# Mutating a minibinder against a Streptomyces deaminase

The target is a deaminase from Streptomyces.

Target sequence: MLAVDVPESRLSRPGWMQAALRQASRSGCRYPMGAVLVHGNRILAAAPNKRRNAPSVDFRNSTFHAEVATLRRARRTEGATMYVARVDARLRPAMARPCRRCQQALWEAGVQRVFYTDRSGAVQGMAIVHGP

Starting binder: HIREILFFPINEKGKVVFPRMIIDGDNTTIKIPKSLSKKDRKKMIKFMKKFARKRGQTNITVEDDDEQ

Predicted starting complex, target first:
């Protein structure tokens, strides 16, 4: 229910997505991604995805996804909004829709909304409904 | 800006999948995982339709979610 009552001025804020893009540009991974967790006007945590010993498998469980890395750094996640970005080889925004495992982690953490870069570089929004 | 809404997840053969609502202008599509029992499907559709009506959506379509 909270997702439908969010003031429009807090959705898809360019500053938070720019921070997520900055995190993505700092990643050393083959598919650089970055995330920023926000509540109100505060950044709770931010992280890029991380390379593992076998970076060729970084699109699945062998990489530390930016969403999960960010959630692990935050002391509190309930009620927050996540901004997720990916960059291509020319550092332009690319598709960053959270995968199902990240969707599960976001739901378990009580995250209410996710904004992510899509294939065109636009920002798309995903709401997560939590129980009564 | 919000175009996709994830609802309570279900366990589908060891993986978590979300019933979801897709908003495209005045059109709302409810996508339900195929693995739900007939009883659980009915309950979930009822809940999601109520959610959509509170959000002011009037054109609601229900379909199976082939994405599993």
């Amino acid at each position: 229910m909270l997702a439908v009552d969010v003031p429009e001025s807090r959705l898809s804020r360019p500053g938070w997505m720019q921070a997520a893009l900055r995190q993505a540009s700092r990643s050393g991974c083959r598919y650089p991604m970055g995330a920023v967790l926000v509540h109100g006007n505060r950044i709770l945590a931010a992280a890029p995805n991380k390379r593992r010993n076998a970076p060729s498998v970084d699109f699945r469980n062998s990489t530390f996804h930016a969403e999960v890395a960010t959630l692990r750094r935050a002391r509190r996640t309930e009620g927050a909004t996540m901004y997720v970005a990916r960059v291509d080889a020319r550092l332009r925004p690319a598709m960053a829709r959270p995968c199902r495992r990240c969707q599960q982690a976001l739901w378990e953490a009580g995250v209410q909304r996710v904004f992510y870069t899509d294939r065109s570089g636009a920002v798309q929004g995903m709401a997560i409904v939590h129980g009564p | 800006h919000i175009r996709e809404i994830l609802f309570f997840p279900i366990n589908e053969k060891g993986k978590v999948v979300f019933p979801r609502m897709i908003i495209d202008g005045d059109n709302t599509t409810i996508k339900i995982p195929k693995s739900l029992s007939k009883k659980d499907r009915k309950k979930m559709i009822k809940f999601m339709k109520k959610f959509a009506r509170k959000r002011g959506q009037t054109n609601i379509t229900v379909e199976d979610d082939d994405e599993q």

None of these binders was made or tested, so every structure and binding effect is a prediction.

## Round 1: P9V, V16I and V17I

Problem: What do P9V in the binder's first strand and V16I and V17I in its second do?

Solution: The variant ranks far lower. Position 9 loses its contact with target Trp107, position 16 shifts from target Gln104 to Trp107, and position 17 still has no stable partner. The larger Ile16 may disturb the fit against this helix, but the mutations' effects can't be separated.

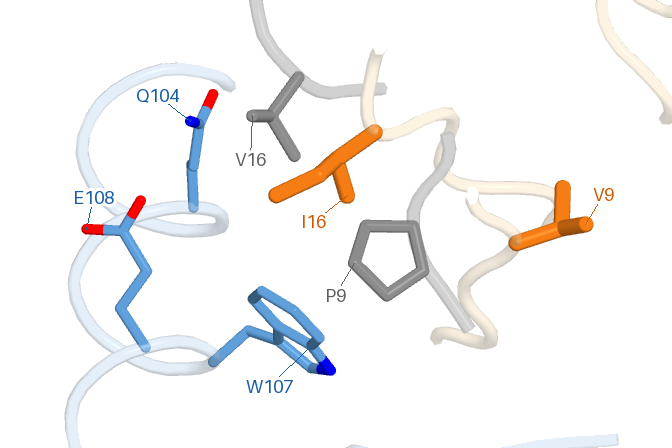
V16I and P9V near target Gln104, Trp107 and Glu108, with old side chains gray, new ones orange and target residues blue. These views use one predicted model apiece and draw its polar contacts as dashes; some don't hold up in repeat predictions, and the text doesn't count them.

## Round 2: I2N, F8L and P9I

Problem: How does the binder take I2N in its opening loop, with F8L and P9I in the first strand?

Solution: The set is predicted to be very harmful, leaving no reliable pose. Ile2 had rested on target Phe115 and Gly125 to Ala127, and Phe8 on Val129 to Gly131. Polar asparagine and smaller leucine may cover these surfaces poorly.

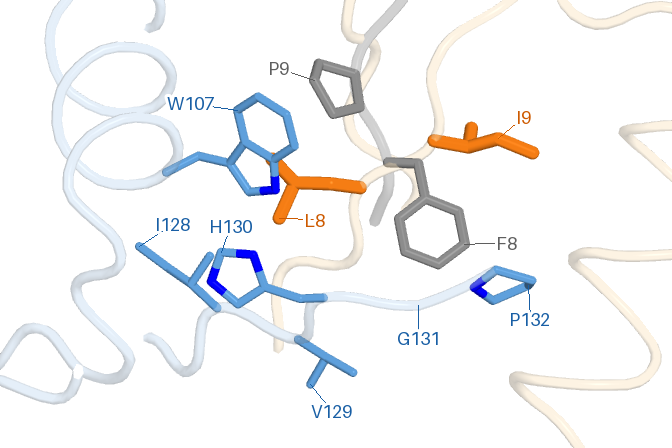
F8L and P9I beside target Trp107 and Ile128 through Pro132.

## Round 3: I10Y and Q57Y

Problem: What comes of I10Y in the first strand and Q57Y in a loop?

Solution: The pair ranks higher and becomes the working design. Neither position holds a steady target contact before or after. Binder Arg55 gains a salt bridge to target Asp5, so the benefit may be indirect.

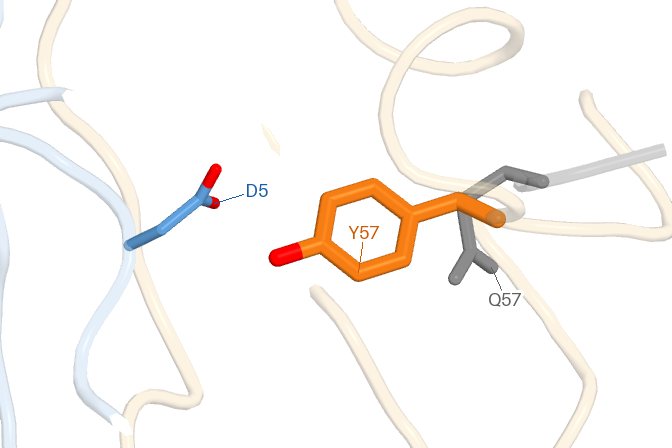
Q57Y, shown with target Asp5.

## Round 4: R3K

Problem: Does R3K, in the opening loop, matter?

Solution: It is predicted to be harmless, but brings no gain and is not kept. Lysine makes the same backbone hydrogen bond to target Gly125 as arginine, an interaction that needs no particular side chain.

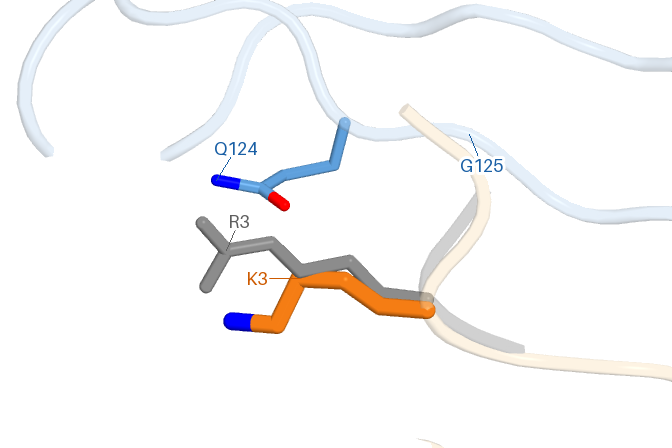
R3K next to target Gln124 and Gly125.

## Round 5: E4Y, I5V and Y57N

Problem: How do the first-strand mutations E4Y and I5V fare with Y57N in the loop?

Solution: They rank much lower, and the binder can't be placed with confidence. Tyrosine cannot reproduce Glu4's salt bridge to target Arg97, and valine offers less surface than Ile5 did to target Val4 and Ala127. Either could contribute; Tyr57 had no steady contact to lose.

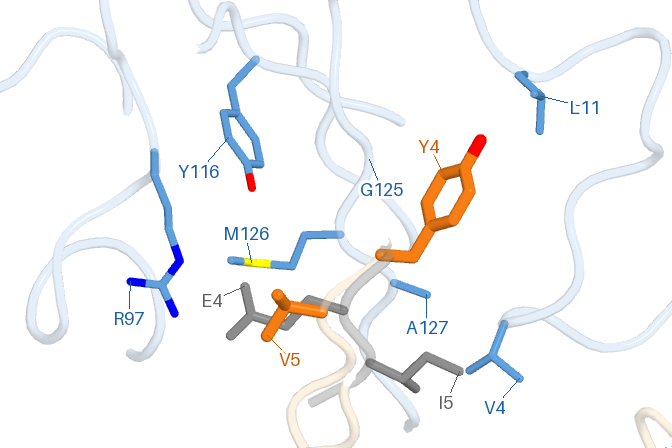
E4Y and I5V overlaid on the earlier pose, near target Val4, Arg97 and Ala127.

## Round 6: L6F, P9S and F51W

Problem: What about L6F and P9S in the first strand, plus F51W in the binder's helix?

Solution: This combination is predicted to be very harmful, with no dependable pose. Leu6 had nestled against target Gln103, Met126 and Ile128, Pro9 against Trp107, and Phe51 against Val4 and Val129. The bigger rings at 6 and 51 may not fit.

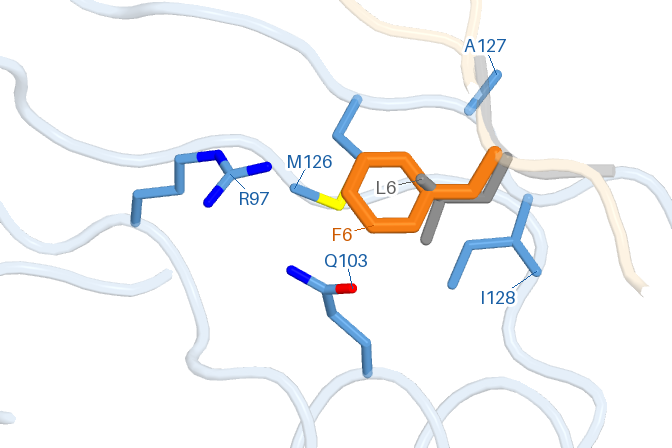
L6F among target Gln103, Met126 and Ile128.

## Round 7: P9A

Problem: What does P9A do by itself?

Solution: The design ranks about the same, and Pro9 stays. Alanine gives up the contact with target Trp107, while binder Phe8 and Val16 pick it up. Proline's contact thus seems dispensable, and its loss alone is unlikely to explain rounds 1, 2 and 6.

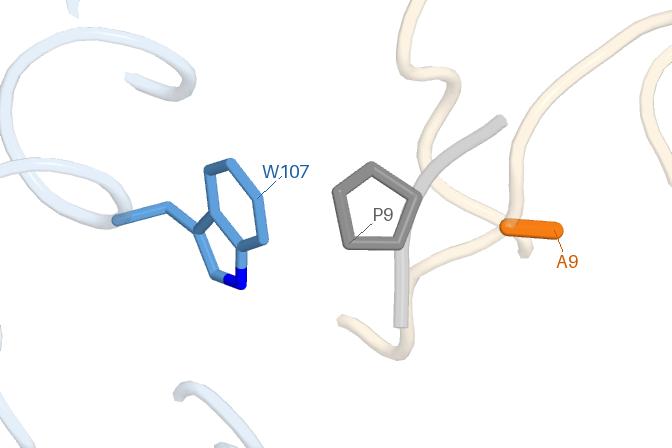
P9A beside target Trp107.

## Round 8: I2V and F18E

Problem: What follows from I2V in the opening loop and F18E in the second strand?

Solution: A far lower rank. Ile2 had lain against target Phe115, Gly125 and Ala127, whereas valine only grazes Gly125. Phe18 had covered target Gln103, Gln104 and Trp107, whereas glutamate just brushes Arg100 and Gln103. Both lose nonpolar contact, which plausibly accounts for the drop.

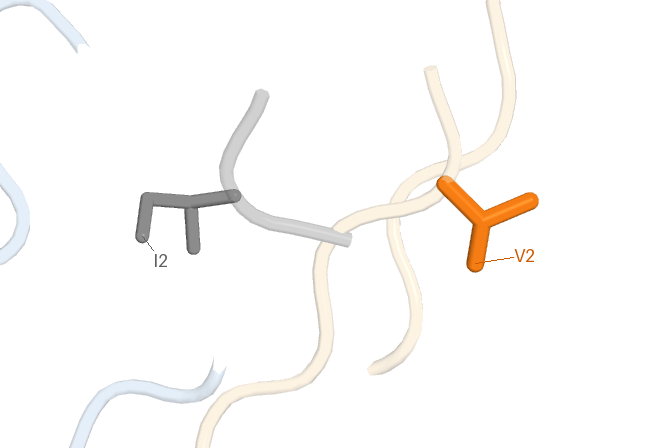
I2V with the old binder overlaid on the new pose, and no target residue close enough to draw.

## Round 9: F47K

Problem: How does F47K, in the binder's helix, play out?

Solution: It is predicted to be helpful and joins the working design. Phe47 had no steady target contact, and lysine only skims target Pro132. Elsewhere, binder Phe8 trades target Val129 for Trp107, and Arg3 meets target Gln124. These shifts may matter more than the lysine's own contact.

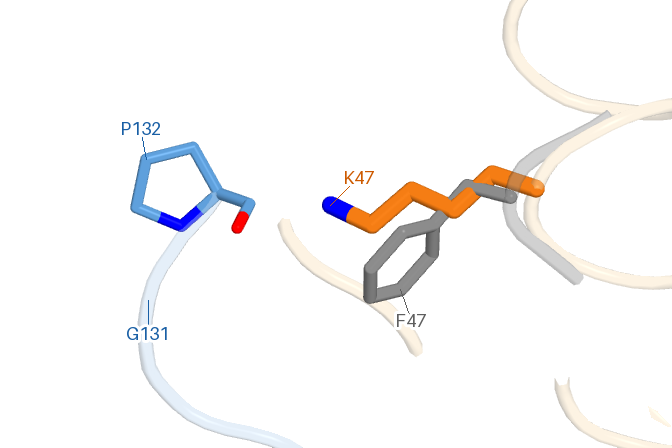
F47K near target Gly131 and Pro132.

## Round 10: P9Q, P19G and R55Q

Problem: What happens with P9Q and P19G in the strands and R55Q in the helix?

Solution: The trio ranks higher and is carried forward. Gln9 touches target Trp107 more lightly than proline did, and position 19 stays off the interface. Position 55 exchanges target Val4 and the Asp5 salt bridge for packing on Leu2. Binder Ile2 adds target Arg113 and Met126, so removing prolines may let the strands settle differently, though no single mutation can be credited.

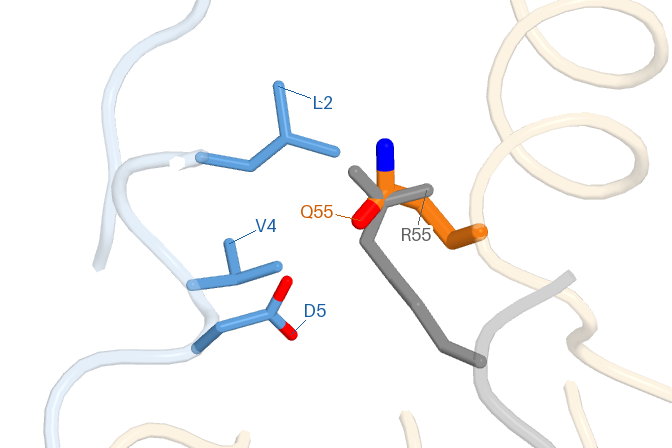
R55Q with target Leu2, Val4 and Asp5.

## Round 11: I5A and L6P

Problem: What is the effect of I5A and L6P, mid-way along the first strand?

Solution: They are predicted to be very harmful, and no convincing pose emerges. Leu6 had formed backbone hydrogen bonds with target Ala127 and Val129. Proline has no amide hydrogen to donate, so it probably breaks this pairing, while alanine removes most of the side chain that met target Val4 and Ala127.

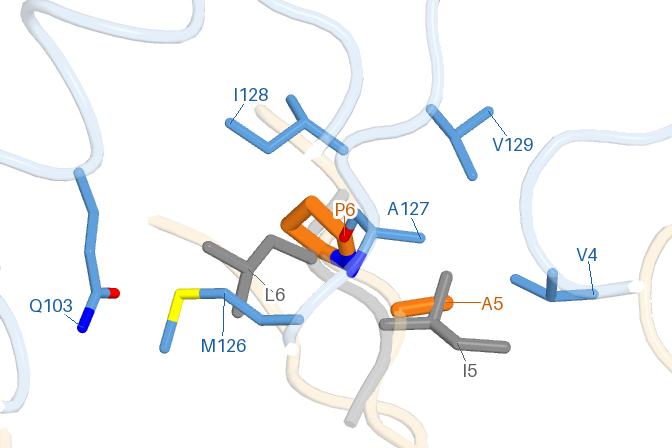
L6P and I5A overlaid on the earlier pose, along target Met126 to Val129.

## Round 12: F8Y, F51Q and E67P

Problem: Where do F8Y in the first strand, F51Q in the helix and E67P in the tail leave the design?

Solution: It ranks far lower, with its pose uncertain. Phe8 had packed against target Gln103, Gln104 and Trp107, and Phe51 against Val129. Glu67 had a salt bridge to target Arg97 and a backbone hydrogen bond to Arg100. Added polarity at the packing sites or the lost charge could be responsible.

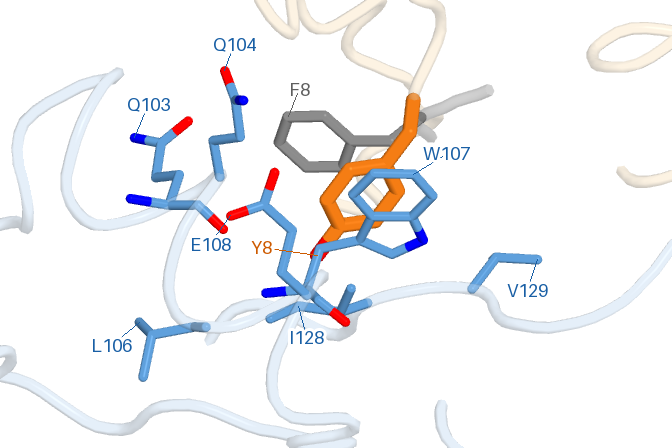
F8Y overlaid on the earlier pose, by target Gln103, Gln104 and Trp107.

## Round 13: Q9W

Problem: How does Q9W do in the first strand?

Solution: It is predicted to be very harmful. Like glutamine, tryptophan makes only glancing contact with target Trp107, while binder Ile2, Glu4 and Leu6 lose target Arg113, Met126 and Ile128, respectively. The bulky ring may nudge the whole strand.

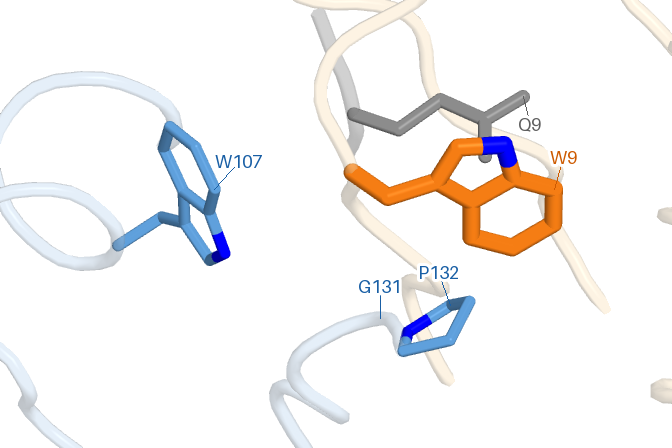
Q9W near target Trp107, Gly131 and Pro132.

## Round 14: R3Q, I5S and F18P

Problem: What results from R3Q in the opening loop with I5S and F18P in the strands?

Solution: The variant ranks much lower. Position 3 loses a faint contact with target Gly125. Packing by Ile5 on target Val4 and Ala127, and by Phe18 on Arg100, gives way to light touches. Binder His1 also loses its backbone bond to Gly125, suggesting that this end of the interface loosens.

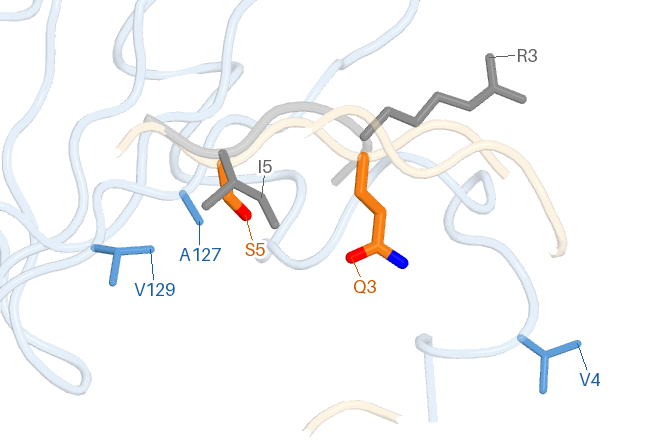
I5S and R3Q with target Val4, Ala127 and Val129.

## Round 15: E4Y

Problem: What does E4Y do alone?

Solution: It is predicted to be very harmful. Tyrosine packs against target Arg97, Tyr116 and Met126 and hydrogen-bonds to Arg97, but glutamate's salt bridge is gone. The charge pairing appears to be worth more than the extra contact, which may also help explain round 5.

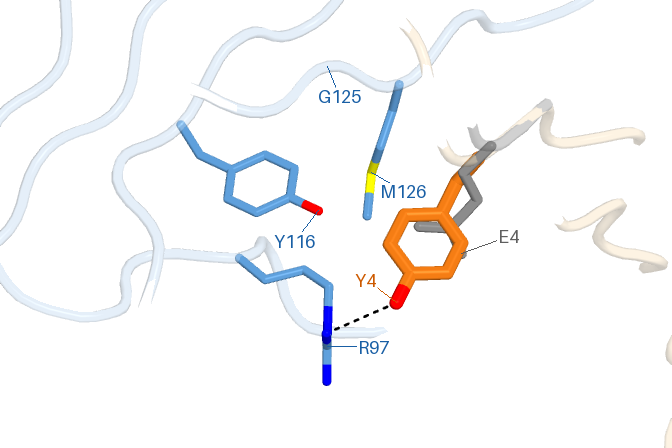
E4Y among target Arg97, Tyr116, Gly125 and Met126.

## Round 16: F8R

Problem: What does F8R change in the first strand?

Solution: The design ranks far lower. Arginine keeps contact with target Trp107 but not Gln103 or Gln104. Binder Tyr10 also leaves Trp107, and binder Asp65 loses its salt bridge to target Arg100. A flexible, charged chain seems a poor substitute for a flat ring here.

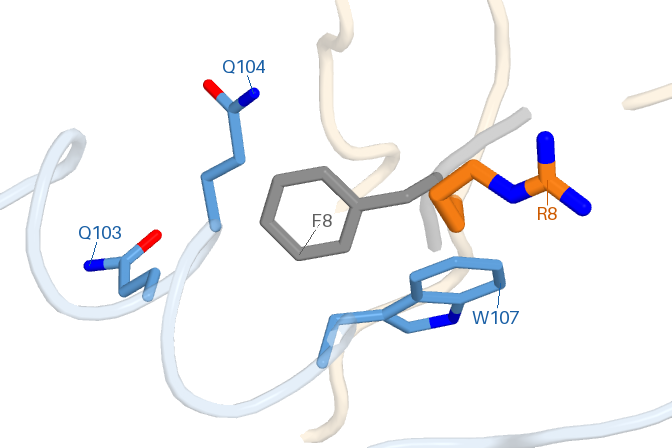
F8R facing target Gln103, Gln104 and Trp107.

## The final design

The best design comes from round 10 and carries P9Q, I10Y, P19G, F47K, R55Q and Q57Y. It ranks far higher than the start, and its interface is predicted with confidence.

Final binder: HIREILFFQYNEKGKVVFGRMIIDGDNTTIKIPKSLSKKDRKKMIKKMKKFARKQGYTNITVEDDDEQ

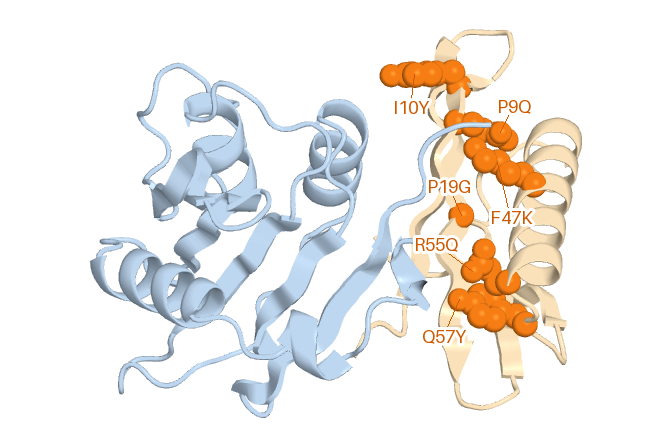
The final complex, with the target pale blue, the binder pale orange and mutated side chains as orange spheres.

## What this target wants

The predictions favor a binder whose backbone pairs with target Gly125, Ala127 and Val129 through positions 1, 4 and 6. Nonpolar side chains flank that pairing: Ile2 on target Phe115 and Met126, Ile5 on Val4 and Ala127, Leu6 on Gln103 and Ile128, and Phe51 on Val129. Phe18 rests on target Arg100. These five were changed only in combinations, so their individual importance is inferred.

Single mutations make a firmer case for glutamate at 4, facing target Arg97, and phenylalanine at 8, against the Trp107 helix. The binder's acidic Asp65 and Glu67 also complement target Arg100 and Arg97. Away from this core, lysine is favored over phenylalanine at 47, and position 9 accepts proline, alanine or glutamine.

The predictions argue against tyrosine at 4, arginine at 8 and tryptophan at 9 and, more tentatively, against proline in the paired stretch or smaller or more polar side chains at the packing positions.